# Reshaping a minibinder against a LamG domain-containing protein

A tyrosine on a β-strand, one of several aromatic residues flanked by polar loops, marks the binding site on this target, a LamG domain-containing protein from Bacteroidales. Every structure and effect on binding described here is a computed estimate, presumably reasonable but never measured.

Target sequence: MKRRVMMGKNVGMPDDNTVFLLNFDKEPIHDMLGKSVSKEGSVTILSNGRFKSCGQFGNGVLLLDRSWYANLISTGYFTIDFWIYPNERNESLLFGCTQAGDSIRQCGALFLYIYNGLGITFHADNTSESFISTYTYPTLKKWSHIAVVCHNWNVMIFIDGYLKGEGLLKSSILPSYSLRLGRQNRRDGDPLYSIKSKIDEFRVSDIARWTSNFTPPTKPYV

Starting binder sequence: MDDEIYSLLLVRIPEGLFAHVPGYHSAQVSEETADRIRARAAAGERVEVPGDSERLPVRVVEKEV

The predicted pose of the binder on its target:
């Protein structure tokens, strides 16, 4: 009998708990699982990524279908993890459903920002007490692993495998804006909160992959 | 329709005191400004979001790091 069934996953594909993966290895920038990805502005593939190549985010943004994200985050179990090489420290949208210029509406759930004074910050929505912040930042001009892990509605934020922030996720608001990676826009269309970073191995998973300090991945996920 | 209550986080860190509403700038504020924010929120009044021009009904969440 062949032992291929006992390997745990298909060769060249992410494991069964991965629901979205950008490895930035070739154009066009795409999800390895086929979910919709489009871009505005400058997001380019560079060699010298964390693994092989990476995405360089100038003032560009990736636009994603929010429906799979909204469905996932309502379970109370997920992981968002990626490698980041930040070129400067500025307020930025890392990932989430939000848009500038419509701040009195539901902005959607579970958006991740870098904010002055707060570090990496996870918000359920604009009306929630669920503020999960690291109060520290990944080192400039160095690859750092970021993981946002939700286990039974408890959100943990890890930098380089060390827990830096934790709190209860509380939200009843469904996302109403497009899902964005790498920036927001002003109402007039100008870029806002651009991450100005390289990104690699951006993964969203339907399980809590880590619930305590861990060693960051040493290989690409495929 | 317009009855949302926003969370306003007042965070004390070594660099100073920061006021933050999700999706808005995080702005350093004086103790006097923080006291005014607390008083207006307790009175059920709208608060001008520091670093922005918008006024919101808020509930204050205090953190010290």

The binder has 65 residues, so all higher numbers belong to the target. Its first two strands lie against that tyrosine, Tyr115, and against Leu118, Phe131 and Tyr135, while the loop after its second strand reaches Glu91 and His123. Each variant is made from the parent, the best design so far, and compared with it.

## Tyrosine 24 to aspartate, serine 26 to alanine, valine 65 to alanine

Among these binder loop residues, Tyr24 only grazes the target, Ser26 hydrogen-bonds to Glu91 and Asn116, and Val65 rests on Tyr135. Predicted affinity falls. No reliable pose emerges, but losing the serine hydroxyl and shrinking two nonpolar surfaces may contribute.

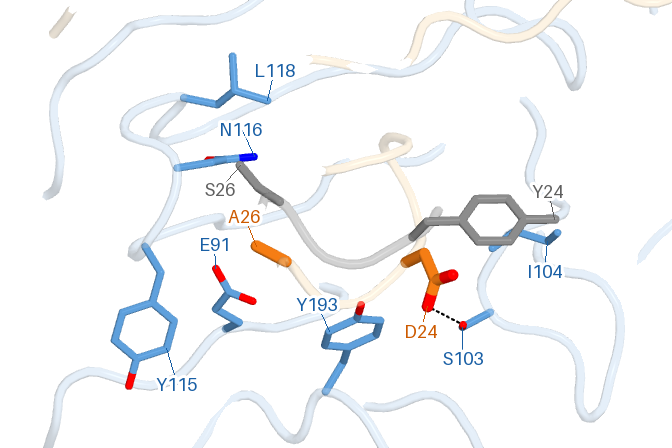
Tyrosine 24 to aspartate and serine 26 to alanine, with old side chains gray, new ones orange, and target residues including Glu91 and Tyr115 blue. Throughout, dashed lines are the polar contacts of just the one model drawn; the discussion ignores those that don't recur across predictions.

## Leucine 9 to valine, tyrosine 24 to phenylalanine, valine 65 to aspartate

Leu9, on the binder's first strand, touches target Phe131, while Tyr24 skims Ile104 and Val65 meets Tyr135. The variant is predicted to bind worse. Its placement is uncertain; valine may fall short of Phe131, and aspartate may pack poorly against tyrosine.

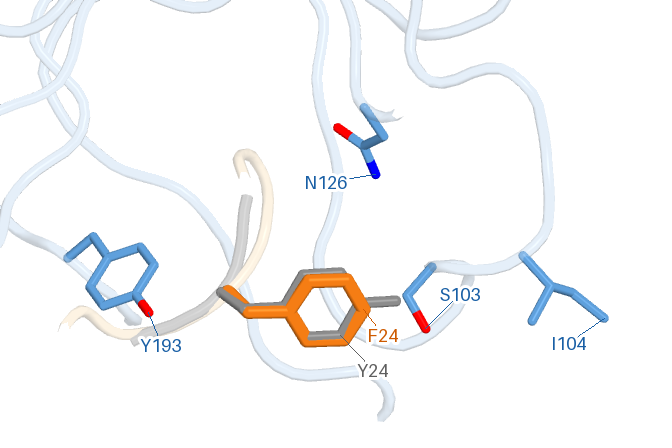
Tyrosine 24 to phenylalanine, overlaid on the parent's pose near target Ile104 and Tyr193.

## Leucine 9 to lysine, glutamate 54 to asparagine

Binder Leu9 leans on Phe131, whereas loop residue Glu54 has no steady partner. Predicted affinity decreases. There is no dependable pose, though a charged lysine could be costly to bury against the ring.

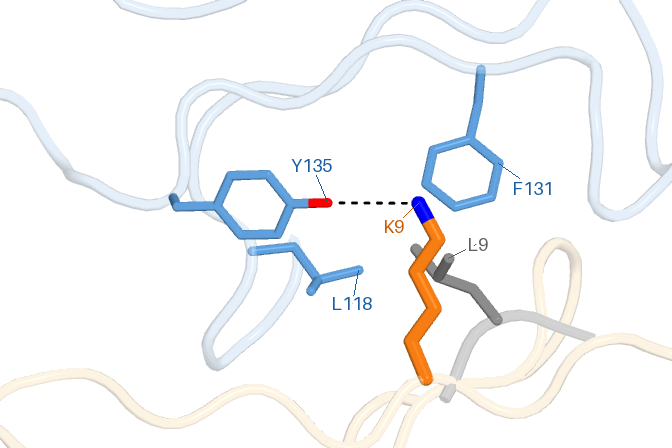
Leucine 9 to lysine near target Leu118, Phe131 and Tyr135.

## Valine 11 to threonine, histidine 20 to phenylalanine, lysine 63 to glutamate

Each binder strand takes one mutation. Val11 contacts Leu118 and Tyr135, His20 sits among Tyr115, Leu118 and Phe131, and Lys63 brushes Tyr135. Predicted affinity falls sharply. The new contacts are unclear, but added polarity at 11 or a larger ring at 20 might disturb the packing around Leu118.

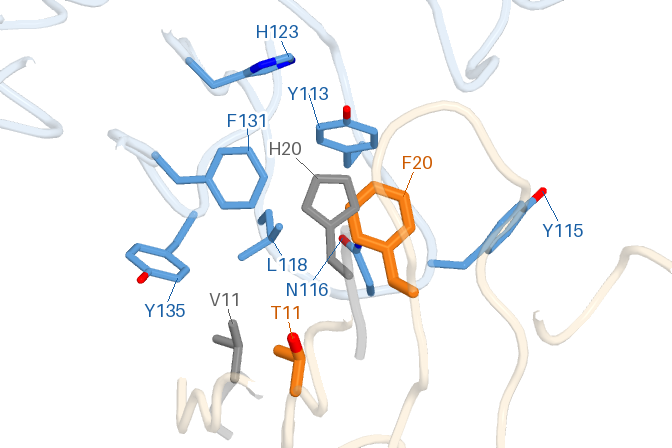
Histidine 20 to phenylalanine and valine 11 to threonine around target Leu118 and Phe131.

## Proline 22 to tyrosine, glycine 23 to valine

In the binder loop, Pro22 touches His123, Asn126 and Phe131, and the Gly23 backbone hydrogen-bonds to Tyr115. This variant is predicted to bind far worse and cannot be placed reliably. Replacing rigid proline while adding a β-branched neighbor may reshape the loop.

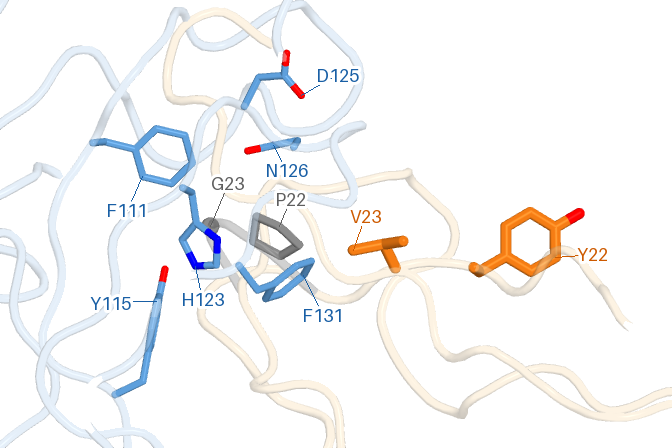
Proline 22 to tyrosine and glycine 23 to valine, overlaid on the parent's pose near target Tyr115 and His123.

## Serine 7 to glutamate, histidine 25 to glutamine, arginine 59 to lysine

All three binder residues make polar contacts: Ser7 with the Ser128 backbone, His25 with Glu91, and Arg59 with Glu129. His25 also lies against Tyr193. Predicted affinity decreases. The pose is unresolved, but such bonds depend on reach and angle, which all three mutations alter.

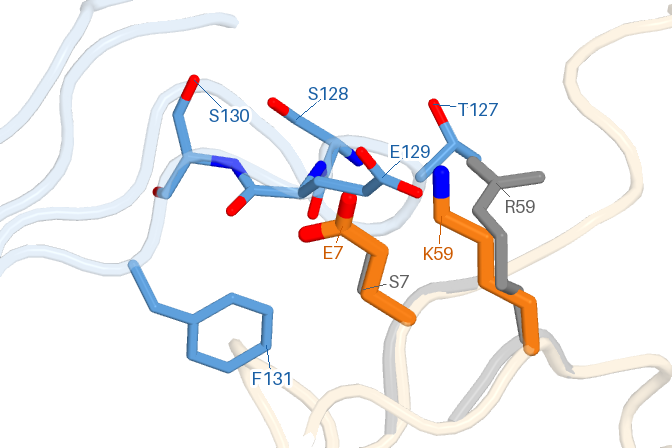
Serine 7 to glutamate and arginine 59 to lysine, overlaid on the parent's pose near target Ser128 and Glu129.

## Leucine 9 to isoleucine, isoleucine 13 to threonine, glycine 23 to leucine

Binder Leu9 meets Phe131, Ile13 meets Gly117, and Gly23 offers only its backbone bond to Tyr115. Predicted affinity rises, and this variant becomes the parent.

Ile9 keeps Phe131, and Thr13 touches Tyr135. Leu23 retains the backbone bond while adding contacts with Tyr113, His123 and Asn126. Filling space that glycine leaves empty is the likeliest benefit, although the three mutations are not tested separately.

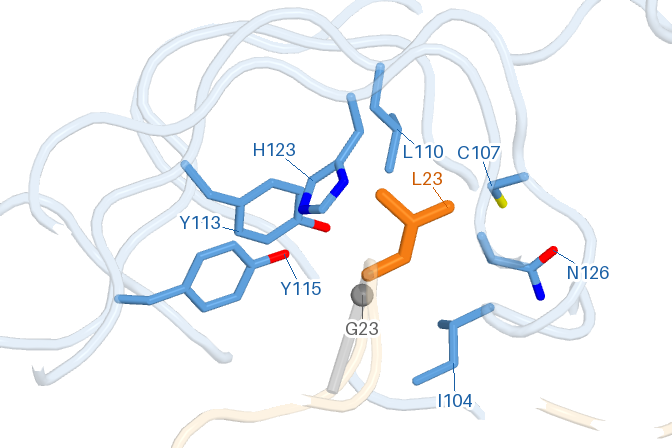
Glycine 23 to leucine among target Tyr113, Tyr115, His123 and Asn126.

## Serine 7 to aspartate, proline 57 to leucine

In this parent, Ser7 on the first strand merely brushes target Thr127, and loop residue Pro57 has no lasting contact. The variant is predicted to bind better, so both mutations carry forward.

Asp7 hydrogen-bonds to the backbone and side chain of Ser128, a natural role for a carboxylate. That may explain the gain, though Leu57, still without a partner, could act indirectly.

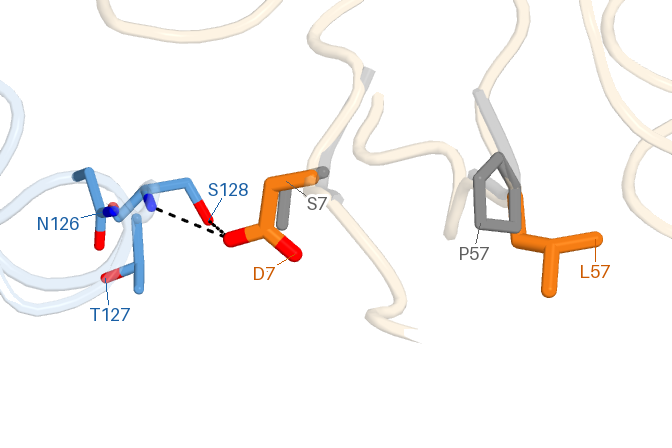
Serine 7 to aspartate and proline 57 to leucine, with target Thr127 and Ser128.

## Tyrosine 24 to leucine, glutamate 64 to valine

Binder Tyr24 grazes Tyr115 and Tyr193; Glu64, on the third strand, has no steady contact. Predicted affinity falls. Leu24 reaches Ile104 and makes a backbone bond to Tyr193, but Leu23 and His25 lose theirs to that residue, perhaps an unfavorable exchange.

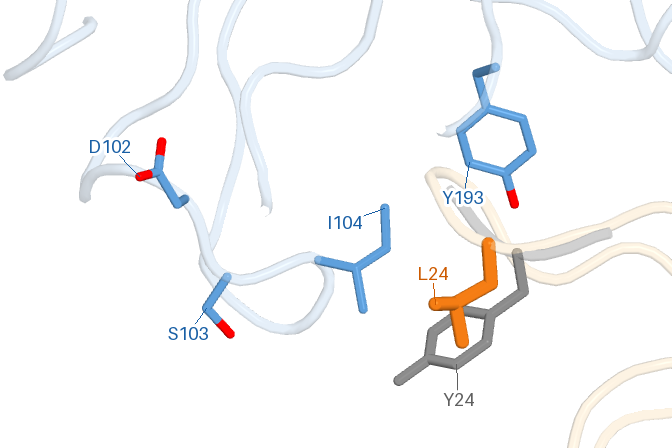
Tyrosine 24 to leucine near target Ile104 and Tyr193.

## Aspartate 2 to serine, tyrosine 24 to leucine, glutamine 28 to glutamate

Binder loop residues Asp2 and Gln28 lack steady partners, and Tyr24 makes only glancing contact. The variant is predicted to bind worse. The Leu24 backbone bonds to Tyr193, while Leu23 loses that bond and Pro22 leaves Thr127 and Phe131, suggesting a less well seated loop.

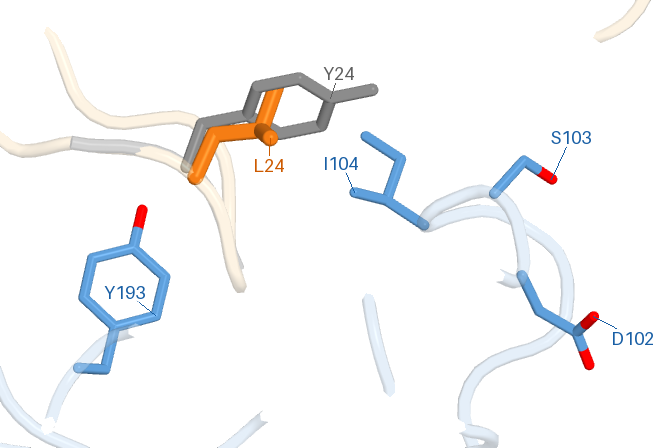
Tyrosine 24 to leucine with target Ser103, Ile104 and Tyr193.

## Tyrosine 24 to leucine, glutamine 28 to glutamate, arginine 55 to valine

Binder Tyr24 again skims Tyr115 and Tyr193, while Gln28 and Arg55 sit in loops without steady contacts. Predicted affinity increases, and all three mutations enter the parent.

Leu24 lies against Ile104, Leu23 gains Ser103, and binder Asp2 and Glu54 both form salt bridges with target Arg105. The preceding variant shares Leu24 and Glu28, so the difference lies in keeping Asp2, introducing Val55, or both. Removing a positive charge may let the binder's acidic groups approach Arg105.

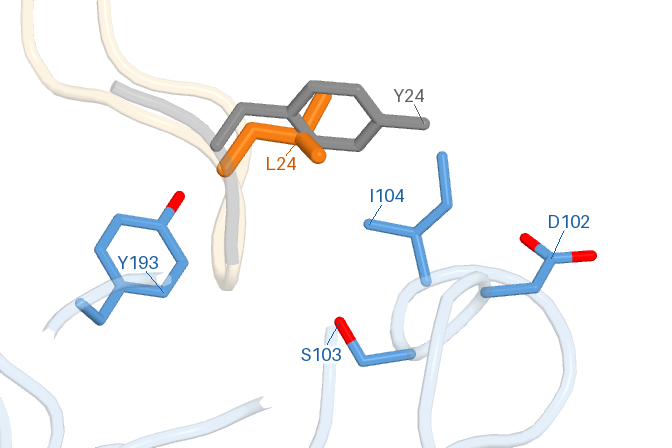
Tyrosine 24 to leucine alongside target Asp102, Ser103 and Ile104.

## Glutamate 15 to glutamine, leucine 23 to phenylalanine, valine 61 to serine

Binder Glu15 forms a salt bridge with Arg89, Leu23 nestles among Phe111, Tyr113 and His123, and Val61 touches Ser128. Predicted affinity falls steeply.

Phe23 still packs extensively, but the Arg89 bridge and the contact at 61 disappear. Asp2 loses Arg105, although binder Glu4 takes it up, and Asp7 loses a bond to Ser128. These losses may matter as much as the larger ring.

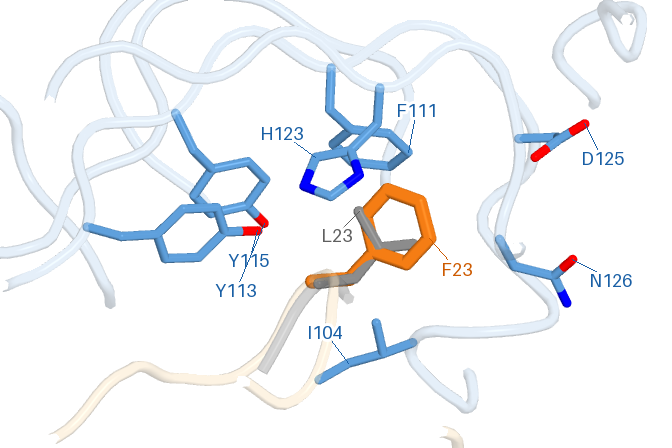
Leucine 23 to phenylalanine among target Phe111, Tyr113 and His123.

## Aspartate 7 to serine, valine 11 to glutamate, leucine 23 to glycine

Binder Asp7 bonds to Ser128, Val11 covers Leu118 and Tyr135, and Leu23 fills the aromatic pocket by Tyr113. The variant is predicted to bind much worse. No trustworthy pose results, plausibly because two reversions remove contacts while glutamate brings charge to a nonpolar patch.

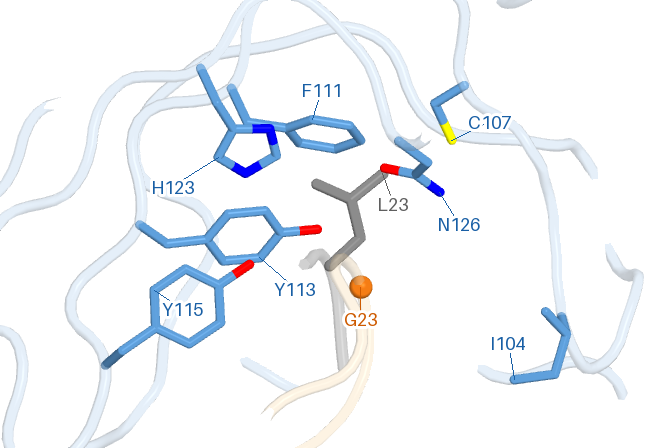
Leucine 23 to glycine near target Phe111, Tyr113 and His123.

## Valine 11 to phenylalanine, leucine 23 to lysine, serine 26 to tyrosine

Binder Val11 and Leu23 occupy largely nonpolar sites, and little Ser26 fits against Tyr115, Asn116 and Leu118. Predicted affinity decreases greatly. The geometry is uncertain, but two added rings could crowd the interface, and lysine could bury a charge.

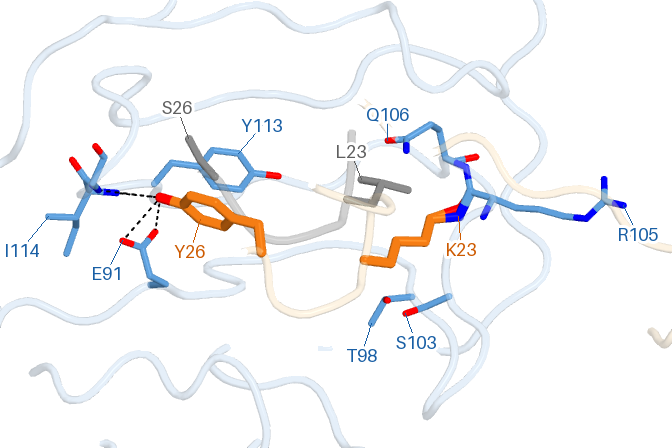
Leucine 23 to lysine and serine 26 to tyrosine near target Glu91, Tyr113 and Tyr115.

## Phenylalanine 18 to glutamate, proline 22 to lysine, leucine 23 to tyrosine

Phe18, on the binder's second strand, covers Asn116 and Gly117, while Pro22 and Leu23 share His123 and Asn126. A large fall in predicted affinity follows. With no convincing pose, lost packing and an altered loop remain only possible causes.

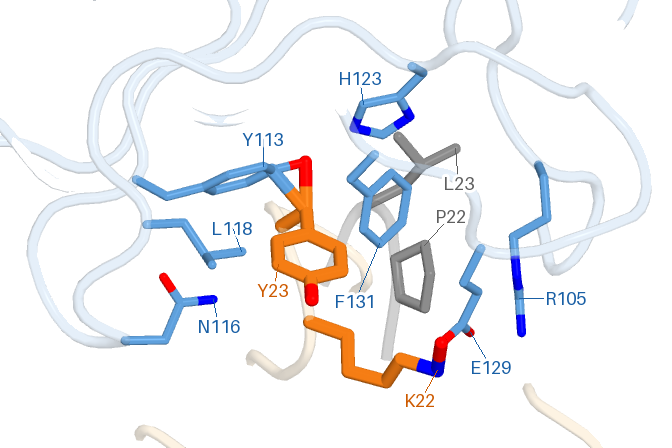
Leucine 23 to tyrosine and proline 22 to lysine near target Tyr113, His123 and Phe131.

## Glutamate 15 to arginine, valine 61 to alanine, lysine 63 to glutamine

Binder Glu15 pairs with Arg89 from a loop; on the third strand, Val61 touches Ser128 and Lys63 touches Phe131. The variant is predicted to bind far worse.

The pose shifts: Arg15 bonds to the Tyr135 backbone and Ala61 scarcely reaches Ser128, though Gln63 keeps Phe131. Reversing the charge facing Arg89 probably hurts, but positions 15 and 61 again change together.

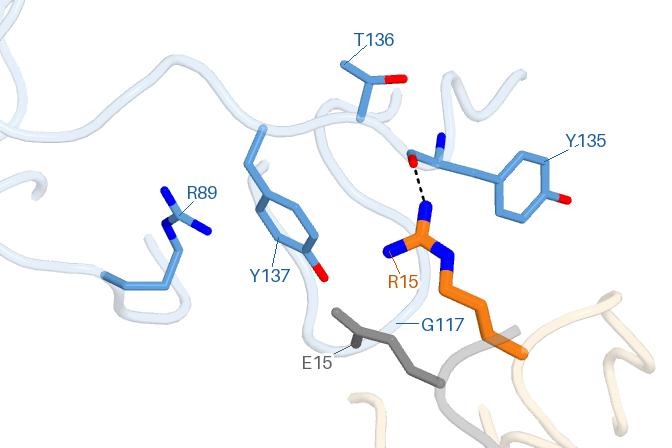
Glutamate 15 to arginine near target Arg89 and Tyr135.

## Aspartate 7 to serine, isoleucine 9 to leucine, leucine 23 to glycine

These mutations restore starting residues where binder Asp7 holds Ser128, Ile9 touches Ser128 and Phe131, and Leu23 fills the pocket. Predicted affinity falls sharply.

Ser7 bonds to the Thr127 backbone, Leu9 keeps only Phe131, and Gly23 keeps only its Tyr115 bond. The returning bridge between binder Arg59 and Glu129 apparently cannot compensate.

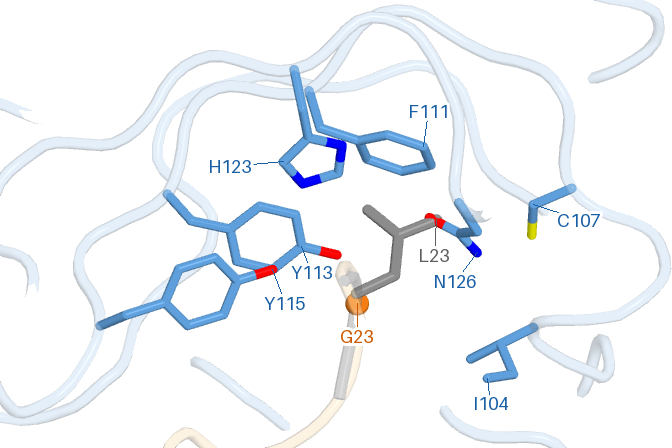
Leucine 23 to glycine with target Tyr113, Tyr115 and Asn126.

## Tyrosine 6 to valine, proline 22 to leucine, leucine 24 to alanine

Binder Tyr6, on the first strand, joins Leu24 against Ile104, while Pro22 contacts His123, Asn126 and Thr127. The variant is predicted to bind much worse.

Val6 meets Arg105 instead, Ala24 hardly touches the target, and Leu22 trades Thr127 for Phe131. Although Leu23 picks up Ile104, losing both earlier contacts there, along with the Asp2 salt bridge, probably contributes.

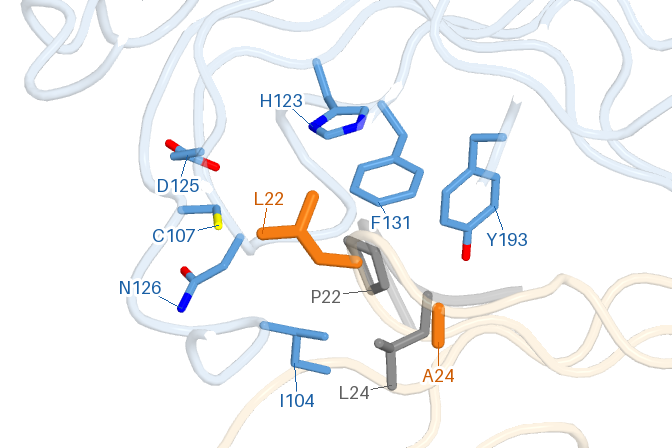
Proline 22 to leucine and leucine 24 to alanine near target Ile104, His123 and Phe131.

## The final design and what the target wants

The best design is the parent formed by tyrosine 24 to leucine, glutamine 28 to glutamate and arginine 55 to valine. It also carries Asp7, Ile9, Thr13, Leu23 and Leu57, has a confidently modelled interface, and is predicted to bind far better than the start.

Final binder sequence: MDDEIYDLILVRTPEGLFAHVPLLHSAEVSEETADRIRARAAAGERVEVPGDSEVLLVRVVEKEV

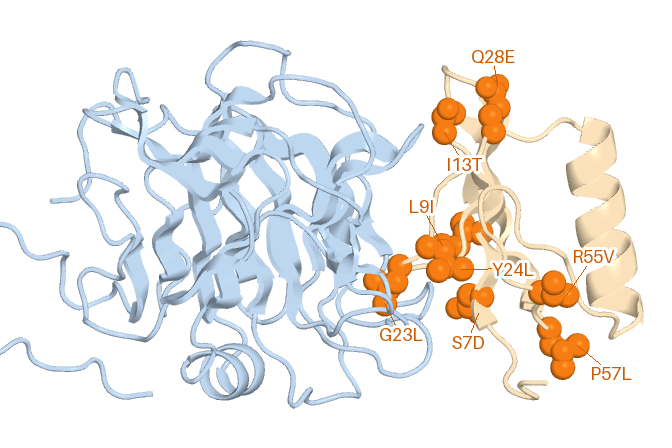
The final complex, with the target pale blue, the binder pale orange, and side chains that differ from the start as orange spheres.

Because mutations come in groups, preferences at single positions are inferences. In the binder's central loop, the predictions favor rigid Pro22, a medium aliphatic side chain at 23 against target Phe111, Tyr113 and His123, and polar His25 and small Ser26 beside Glu91. Along the strands they favor nonpolar Ile9 and Val11 against Phe131, Leu118 and Tyr135, with the rings of Phe18 and His20 retained. Binder Tyr6 and Leu24 cover Ile104, although Leu24 does not ensure a gain.

Around this core, the predictions favor acidic binder residues: Asp7 for Ser128, Glu15 for Arg89, and Asp2 and Glu54 for Arg105. They disfavor emptying the pocket at 23, putting charge into nonpolar contacts, crowding positions 11 and 26, and giving up the salt bridge to Arg89.